Edits to an antibody Fv modelled against Immunity protein 53

The target was Immunity protein 53 from Hyphomicrobiales, possibly a single domain of it. The site comprised its N-terminal segment, nearby strands and a helix bearing both aromatic and charged side chains. All structures and outcomes here were computed, and remain plausible predictions without experimental confirmation.

Target sequence: MDLRWSINLLEDGAVVTQDGEYLGTWGIDESDAIYEFTPDGAADPLLCSGFVKFLCDHIKQWHSQQQSGGA

Starting Fv: VH: QVQLVQSGAEVKKPGASVKLSCKASGFTSTNIVISWVRQAPGQGLEWMGEILLSEGLANYAQKFQGRVTITADTSTSTAYMELSSLRSEDTAVYYCARGIIVQRGRGVIELSFYLESWGQGTLVTVSS VL: DIQMTQSPSSLSASVGDKVTITCHASQGISSLLAWYQQKPGKAPKPLIYAASSLQSGVPSRFSGGGSGADYTLTISSLQPEDFATYYCQQSSSDSYTFGQGTKVEIK

The two are predicted to dock like this:
Amino acid sequence: MDLRWSINLLEDGAVVTQDGEYLGTWGIDESDAIYEFTPDGAADPLLCSGFVKFLCDHIKQWHSQQQSGGA
Amino acid sequence: QVQLVQSGAEVKKPGASVKLSCKASGFTSTNIVISWVRQAPGQGLEWMGEILLSEGLANYAQKFQGRVTITADTSTSTAYMELSSLRSEDTAVYYCARGIIVQRGRGVIELSFYLESWGQGTLVTVSS
Amino acid sequence: DIQMTQSPSSLSASVGDKVTITCHASQGISSLLAWYQQKPGKAPKPLIYAASSLQSGVPSRFSGGGSGADYTLTISSLQPEDFATYYCQQSSSDSYTFGQGTKVEIK
């Protein structure tokens, strides 16, 4: 398994970074229209997009903010 | 029939900024990915960044991070690219192009990308 | 960023020749590669996506191949309208990069 993007979506629903860090789950909403990301430990989806590519971009931005926190 | 129509040629001095437009027509939705690609005279193609019109989310090539801003106006189906702190090396034809994302998955979702439809190009000349 | 290196930078060929252009990536790109044709004064147009998938309306004399880090574009029997510059582009990372181009000229 080759994790080539900053954010990788696995077919089993996992979301992992290029380094293999587990971030949470992804899936499609009940309307089959919107892709959603739920962070590990969260009860509800946090981020969404109509395209998996741009969902990954939202996740990347969110994750970067988590790591740079308030410096 | 999809068309991308770009704004007209620009002549700028070093240190100025330029803002180019790319109007998408013939689409039934704003779920359109637009990339910006430039080509200096006699040189190859250089991807600058992309935007999803419907969401306004932009990505940039590392080389242009901090100098390029890509935005969208969904009401007019128009993408914009602004390049600041212009130098003579920025003299180029600037293209917008519609990106197509083809999803495939074998354990990890893979995203095949290519630029299907291209605008006519906009020449930006940076000279003193 | 993944660097893409095309070979040759230019070539001269005759109508009917078989032409092969190579594209080398600085790392494996899992066939996430497209090929484009550009004629002077015109915007590029796509020929091939996903390394080997032919774009609709592109003649079957064009074919793509390769895997890992090394890819080829082949024109089996060169036609007058094929004299152009050809570019590869990878989409295997968060940033997309083009090769430097290969100019195919009339001999």

Numbering is sequential along each chain. Binder residues are marked VH or VL, and unmarked residues are the target's. Each variant was compared with the parent sequence, the best design up to that point.

(1) Leucine in place of VL Ser91 and aspartate in place of VL Ser92, both in CDR-L3, weakened predicted binding. VL Ser91 had only grazed Trp5, while VL Ser92 had packed against Arg4 and hydrogen-bonded to it. Neither replacement held a steady contact, although aspartate could in principle pair with arginine. CDR-H3 also lost its hydrogen bonds to Glu11.

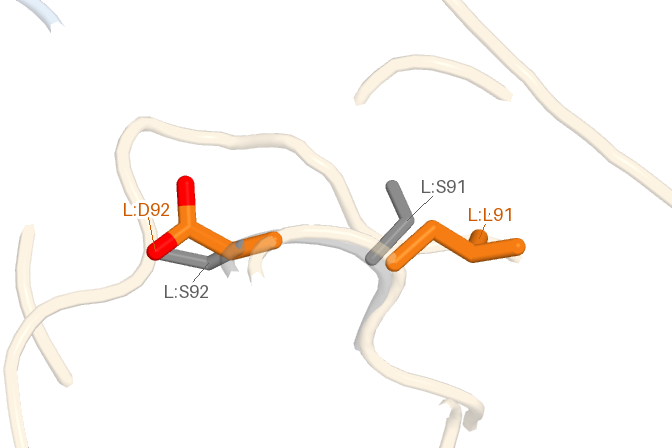
VL Leu91 and VL Asp92, with the old binder laid onto the new pose, old side chains gray and new ones orange; no target residue, otherwise blue, is near enough to draw. Throughout, dashed lines are the polar contacts of just the one model drawn; only those that persist from model to model count as bonds in the text.

(2) With tyrosine in place of VL Ser92 and aspartate in place of VL Ser93, the modelled interaction got weaker. The tyrosine lay against Arg4 without serine's hydrogen bond, and the aspartate gave up marginal contacts with Arg4 and Trp5. Neighbouring VL Asp94 lost its hydrogen bonds to Ser6, suggesting a disturbed loop.

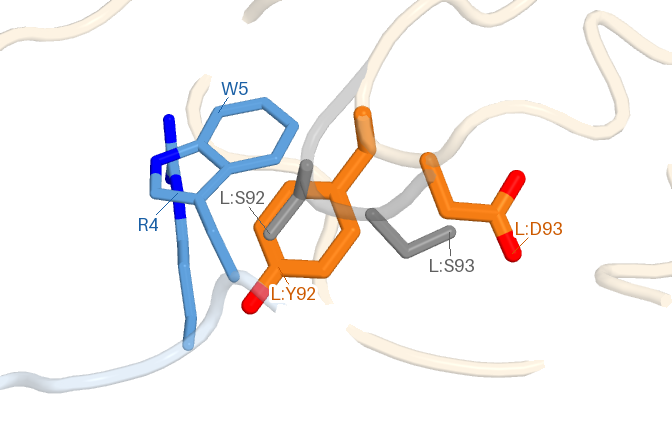
VL Tyr92 and VL Asp93 with target Arg4 and Trp5.

(3) Glycine in place of VL Ser30, in CDR-L1, was predicted to strengthen binding. Both residues merely brushed Arg4. However, VH Glu110 gained a salt bridge to Arg4 and the VL Ser93 backbone a hydrogen bond to Trp5, while the VL Gly28 backbone lost its bond to Arg4. Removing the side chain may have let the arginine settle against a charged partner. This variant became the parent sequence.

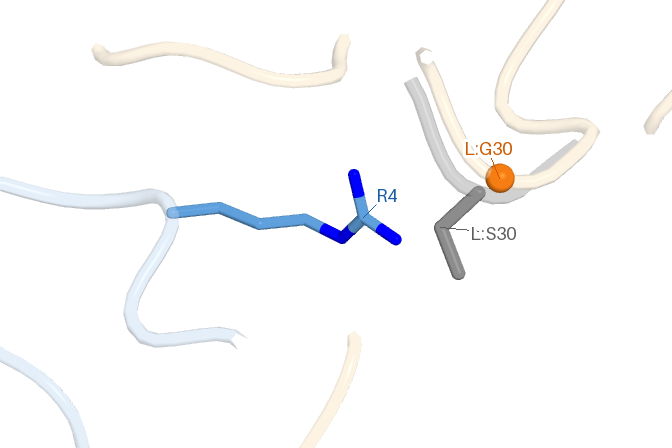
VL Gly30 in place of serine, with target Arg4.

(4) Leucine in place of VL Ser91, this time alone, was expected to hurt greatly. The serine had scarcely reached Trp5, and the variant could not be placed on the target with confidence, so contacts offered no explanation. A larger, hydrophobic side chain may have fitted poorly within CDR-L3.

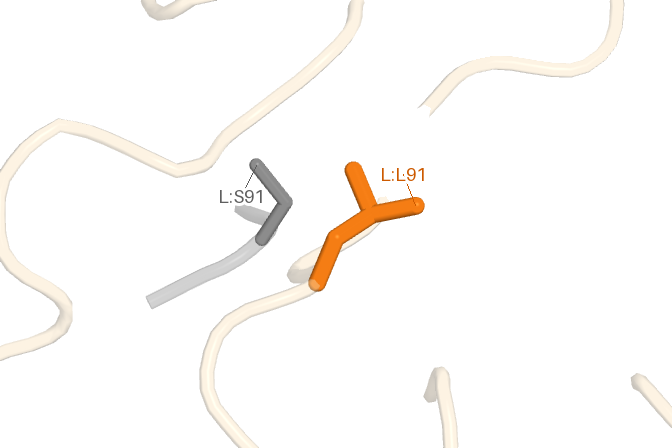
VL Leu91 in place of serine, with no target residue near enough to draw.

(5) Predicted binding was weaker with glutamine in place of VH Ile101 and tyrosine in place of VH Val108, both in CDR-H3. The isoleucine had packed against Lys53; glutamine bonded to that residue's backbone and touched Phe51. Tyrosine kept valine's contact with Leu10 but exchanged Met1 for a hydrogen bond to the Asp2 backbone. The new polar bonds perhaps did not repay the lost hydrophobic packing, and the VL Ser93 bond to Trp5 also disappeared.

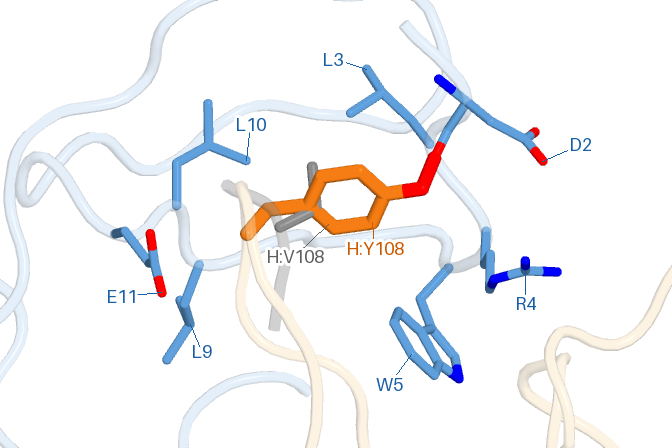
VH Tyr108 in place of valine, with target Asp2 to Trp5 and Leu9 to Glu11.

(6) Aspartate in place of VH Arg106, in CDR-H3, made the modelled interaction weaker. The arginine had been at the fringe of Glu11. Aspartate gained a backbone hydrogen bond to it but brought a negative charge near another, a plausible penalty. The VL Ser93 bond to Trp5 was again lost.

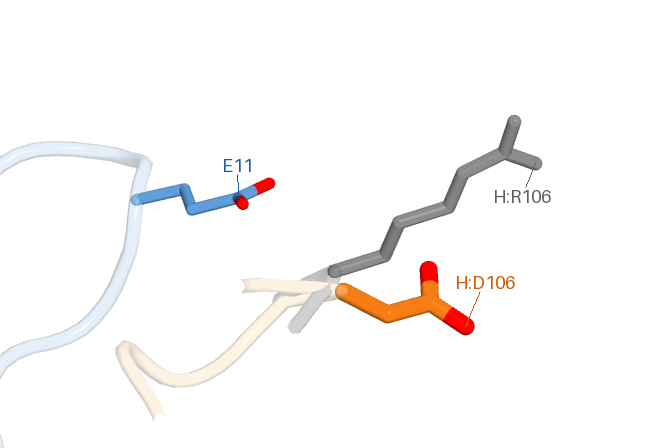
VH Asp106 in place of arginine, with target Glu11.

(7) Tyrosine in place of VH Gly105 in CDR-H3, together with serine in place of VL Asp94, weakened predicted binding sharply and left no reliable pose. The glycine had only skirted Glu11, but the aspartate had hydrogen-bonded to the side chain and backbone of Ser6 and formed a salt bridge with Lys60. Losing that charge, or the glycine's flexibility, could have been responsible.

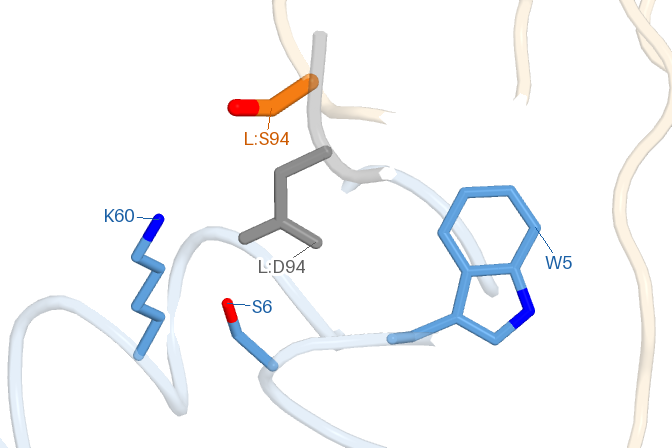
VL Ser94 in place of aspartate, with target Trp5, Ser6 and Lys60.

(8) Glycine in place of VH Asn31 in CDR-H1 and phenylalanine in place of VH Leu111 in CDR-H3 were together expected to help. Glycine gave up most of asparagine's contact with Phe51. Where leucine had rested on Lys53, phenylalanine reached Trp5, Val52, Lys53 and Cys56. The ring seemed to fill this largely hydrophobic patch better, although its effect was not isolated. Both edits entered the parent sequence.

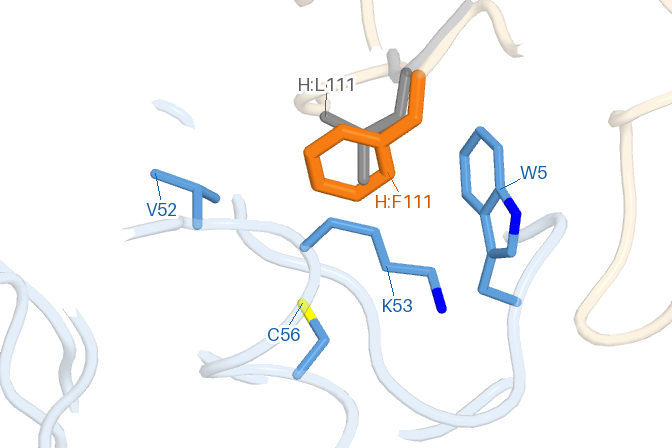
VH Phe111 in place of leucine, with target Trp5, Val52, Lys53 and Cys56.

(9) With serine in place of VH Glu50 in CDR-H2 and arginine in place of VL Gly28 in CDR-L1, predicted binding was far weaker and the pose uncertain. The glutamate had formed a salt bridge with Lys53, despite lying near the like-charged Asp57, and the glycine had lightly touched Arg4. Removing the bridge or adding a positive charge near Arg4 might each have been costly.

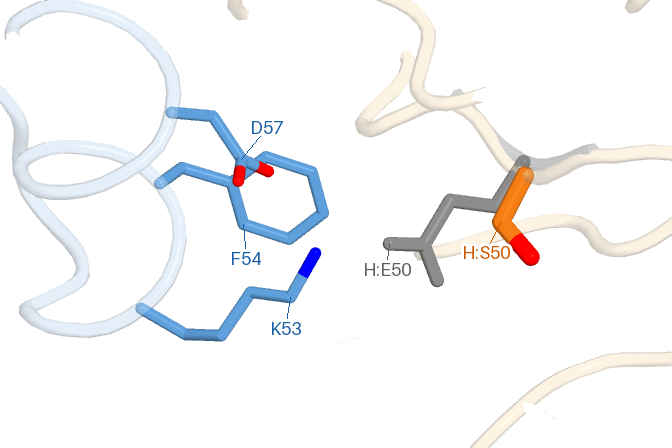
VH Ser50 in place of glutamate, laid onto the earlier design's pose, with target Lys53, Phe54 and Asp57.

(10) Tryptophan in place of VH Phe111 and histidine in place of VL Gly30 left the modelled interaction much weaker. Tryptophan retained Trp5, Lys53 and Cys56 but lost Val52. Histidine pressed against Arg4, which glycine had hardly touched, and the hydrogen bonds from VL Ser92 to Arg4 and from VL Asp94 to the Ser6 backbone vanished. Either larger ring may have crowded the interface.

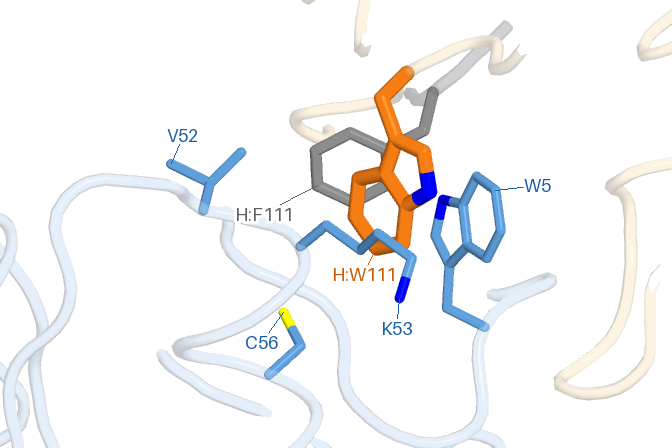
VH Trp111 in place of phenylalanine, with target Trp5, Val52, Lys53 and Cys56.

(11) Isoleucine in place of VH Val33 in CDR-H1 and alanine in place of VH Gly107 in CDR-H3 left predicted binding essentially unchanged. Isoleucine packed against Phe54 as valine had. Alanine kept the backbone-to-backbone hydrogen bond with Glu11, though not glycine's other bond to it. The added carbons appeared to be tolerated, and the parent sequence was retained.

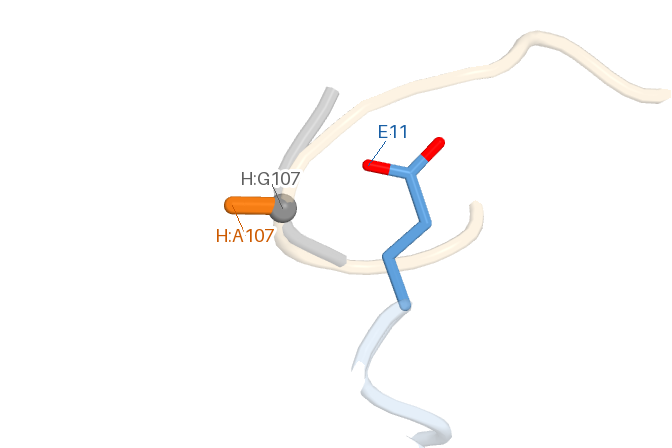
VH Ala107 in place of glycine, with target Glu11.

(12) Tryptophan in place of VL Gly30 was predicted to weaken binding greatly. Unlike glycine, it packed against Asp2 and Arg4, but the same CDR-L3 hydrogen bonds were lost as in variant 10, and VL Asp94 now lay near the like-charged Asp57. Taken with serine and histidine at this position, the result suggested that free space beside Arg4 mattered more than extra packing.

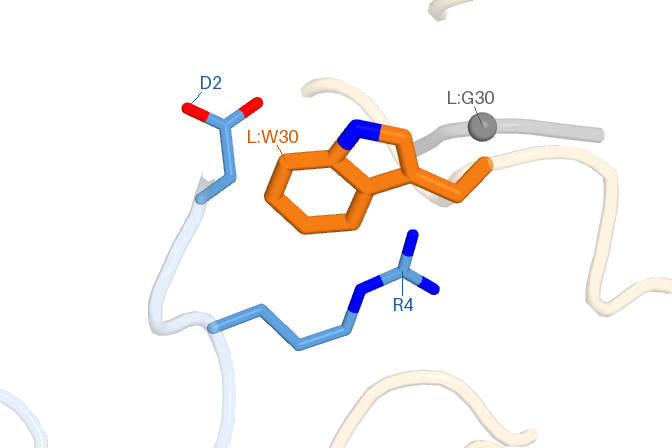
VL Trp30 in place of glycine, with target Asp2 and Arg4.

(13) The pairing of tryptophan in place of VH Gln103, in CDR-H3, with tyrosine in place of VL Ser92 was expected to hurt. Tryptophan added Tyr35 to glutamine's contact with Val52. Tyrosine traded serine's hydrogen bond to Arg4 for packing and a backbone bond to Trp5. VL Leu32 lost Trp5 and, as in variant 2, VL Asp94 lost its bonds to Ser6, hinting that the tyrosine displaced its neighbours.

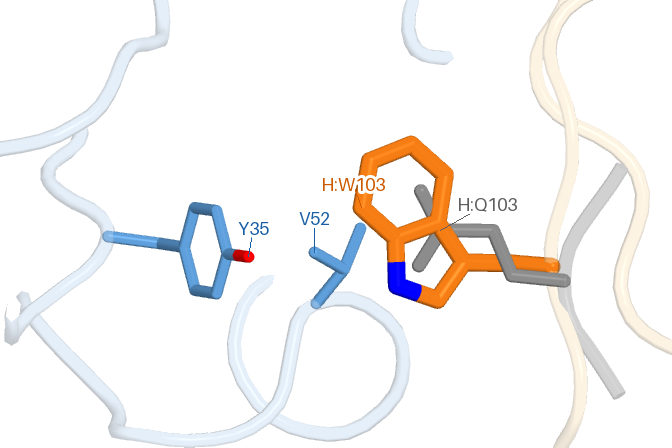
VH Trp103 in place of glutamine, with target Tyr35 and Val52.

(14) Leucine in place of VH Gly31 and asparagine in place of VL Ser92 gave much weaker predicted binding. Leucine packed against Phe51, which glycine had only grazed, and asparagine preserved the hydrogen bond to Arg4 while also packing against it. With no contact lost, the interface did not account for the decline.

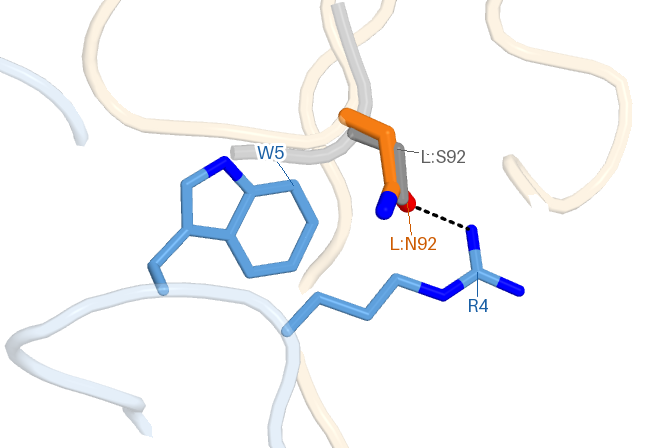
VL Asn92 in place of serine, with target Arg4 and Trp5.

(15) With methionine in place of VH Leu57 in CDR-H2 and asparagine in place of VH Arg106, the modelled interaction got stronger. Leucine had packed against Asp57 and His58; the longer, more flexible methionine also reached Phe54 and Gln61 along the helix. Asparagine, like arginine, stayed at the edge of Glu11, and lacked the negative charge tried in variant 6. Wider helix coverage was a likely, though unisolated, cause. Both edits were kept.

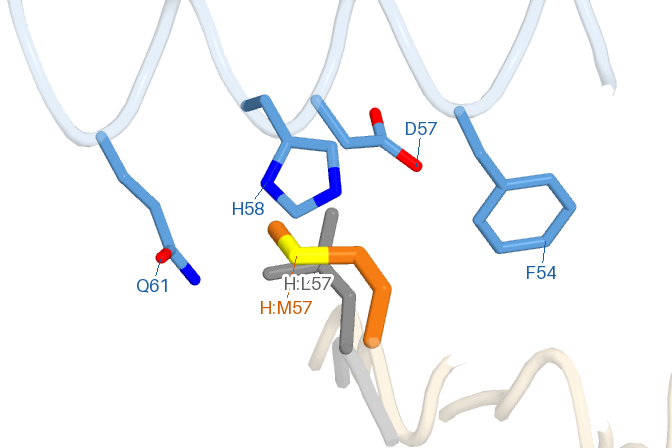
VH Met57 in place of leucine, with target Phe54, Asp57, His58 and Gln61.

Variant 15 was the best design overall, carrying VL Gly30 and VH Gly31, Met57, Asn106 and Phe111. Its pose was confidently modelled, and its predicted binding was far stronger than that of the starting Fv.

Final Fv: VH: QVQLVQSGAEVKKPGASVKLSCKASGFTSTGIVISWVRQAPGQGLEWMGEILLSEGMANYAQKFQGRVTITADTSTSTAYMELSSLRSEDTAVYYCARGIIVQRGNGVIEFSFYLESWGQGTLVTVSS VL: DIQMTQSPSSLSASVGDKVTITCHASQGIGSLLAWYQQKPGKAPKPLIYAASSLQSGVPSRFSGGGSGADYTLTISSLQPEDFATYYCQQSSSDSYTFGQGTKVEIK

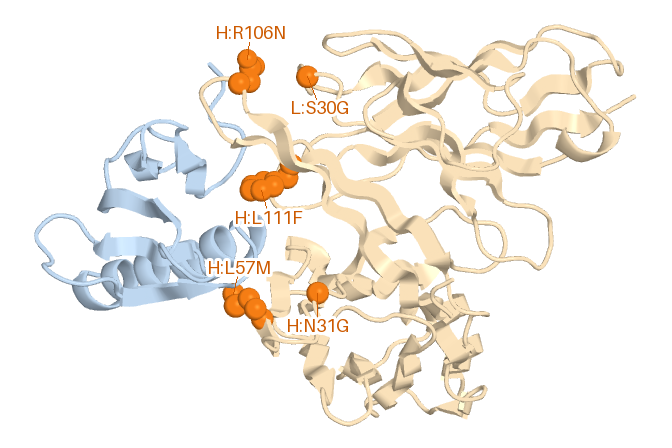
The final complex, with the target pale blue, the binder pale orange and side chains that differ from the start as orange spheres.

The predictions favored hydrophobic cover over the target's helix: phenylalanine at VH 111 between Trp5 and the helix, methionine at VH 57, and aliphatic residues at VH 33, 52 and 101 against Phe51, Lys53 and Phe54. The best designs also kept the backbone bonds of VH 107 and 109 to Glu11 and Leu9, and the hydrogen bonds of VH Glu55 to Ser49 and Gly50. Acidic side chains met the target's positive charges, with VH Glu50 at Lys53, VH Glu110 at Arg4 and VL Asp94 at Lys60. Near Arg4 and Trp5, the predictions favored small residues, namely glycine at VL 30 and serine at VL 91 and 92, though VL 92 was never edited alone. They argued against bulk at these positions, against aspartate at VH 106, and against new contacts gained at the expense of the CDR-L3 hydrogen bonds.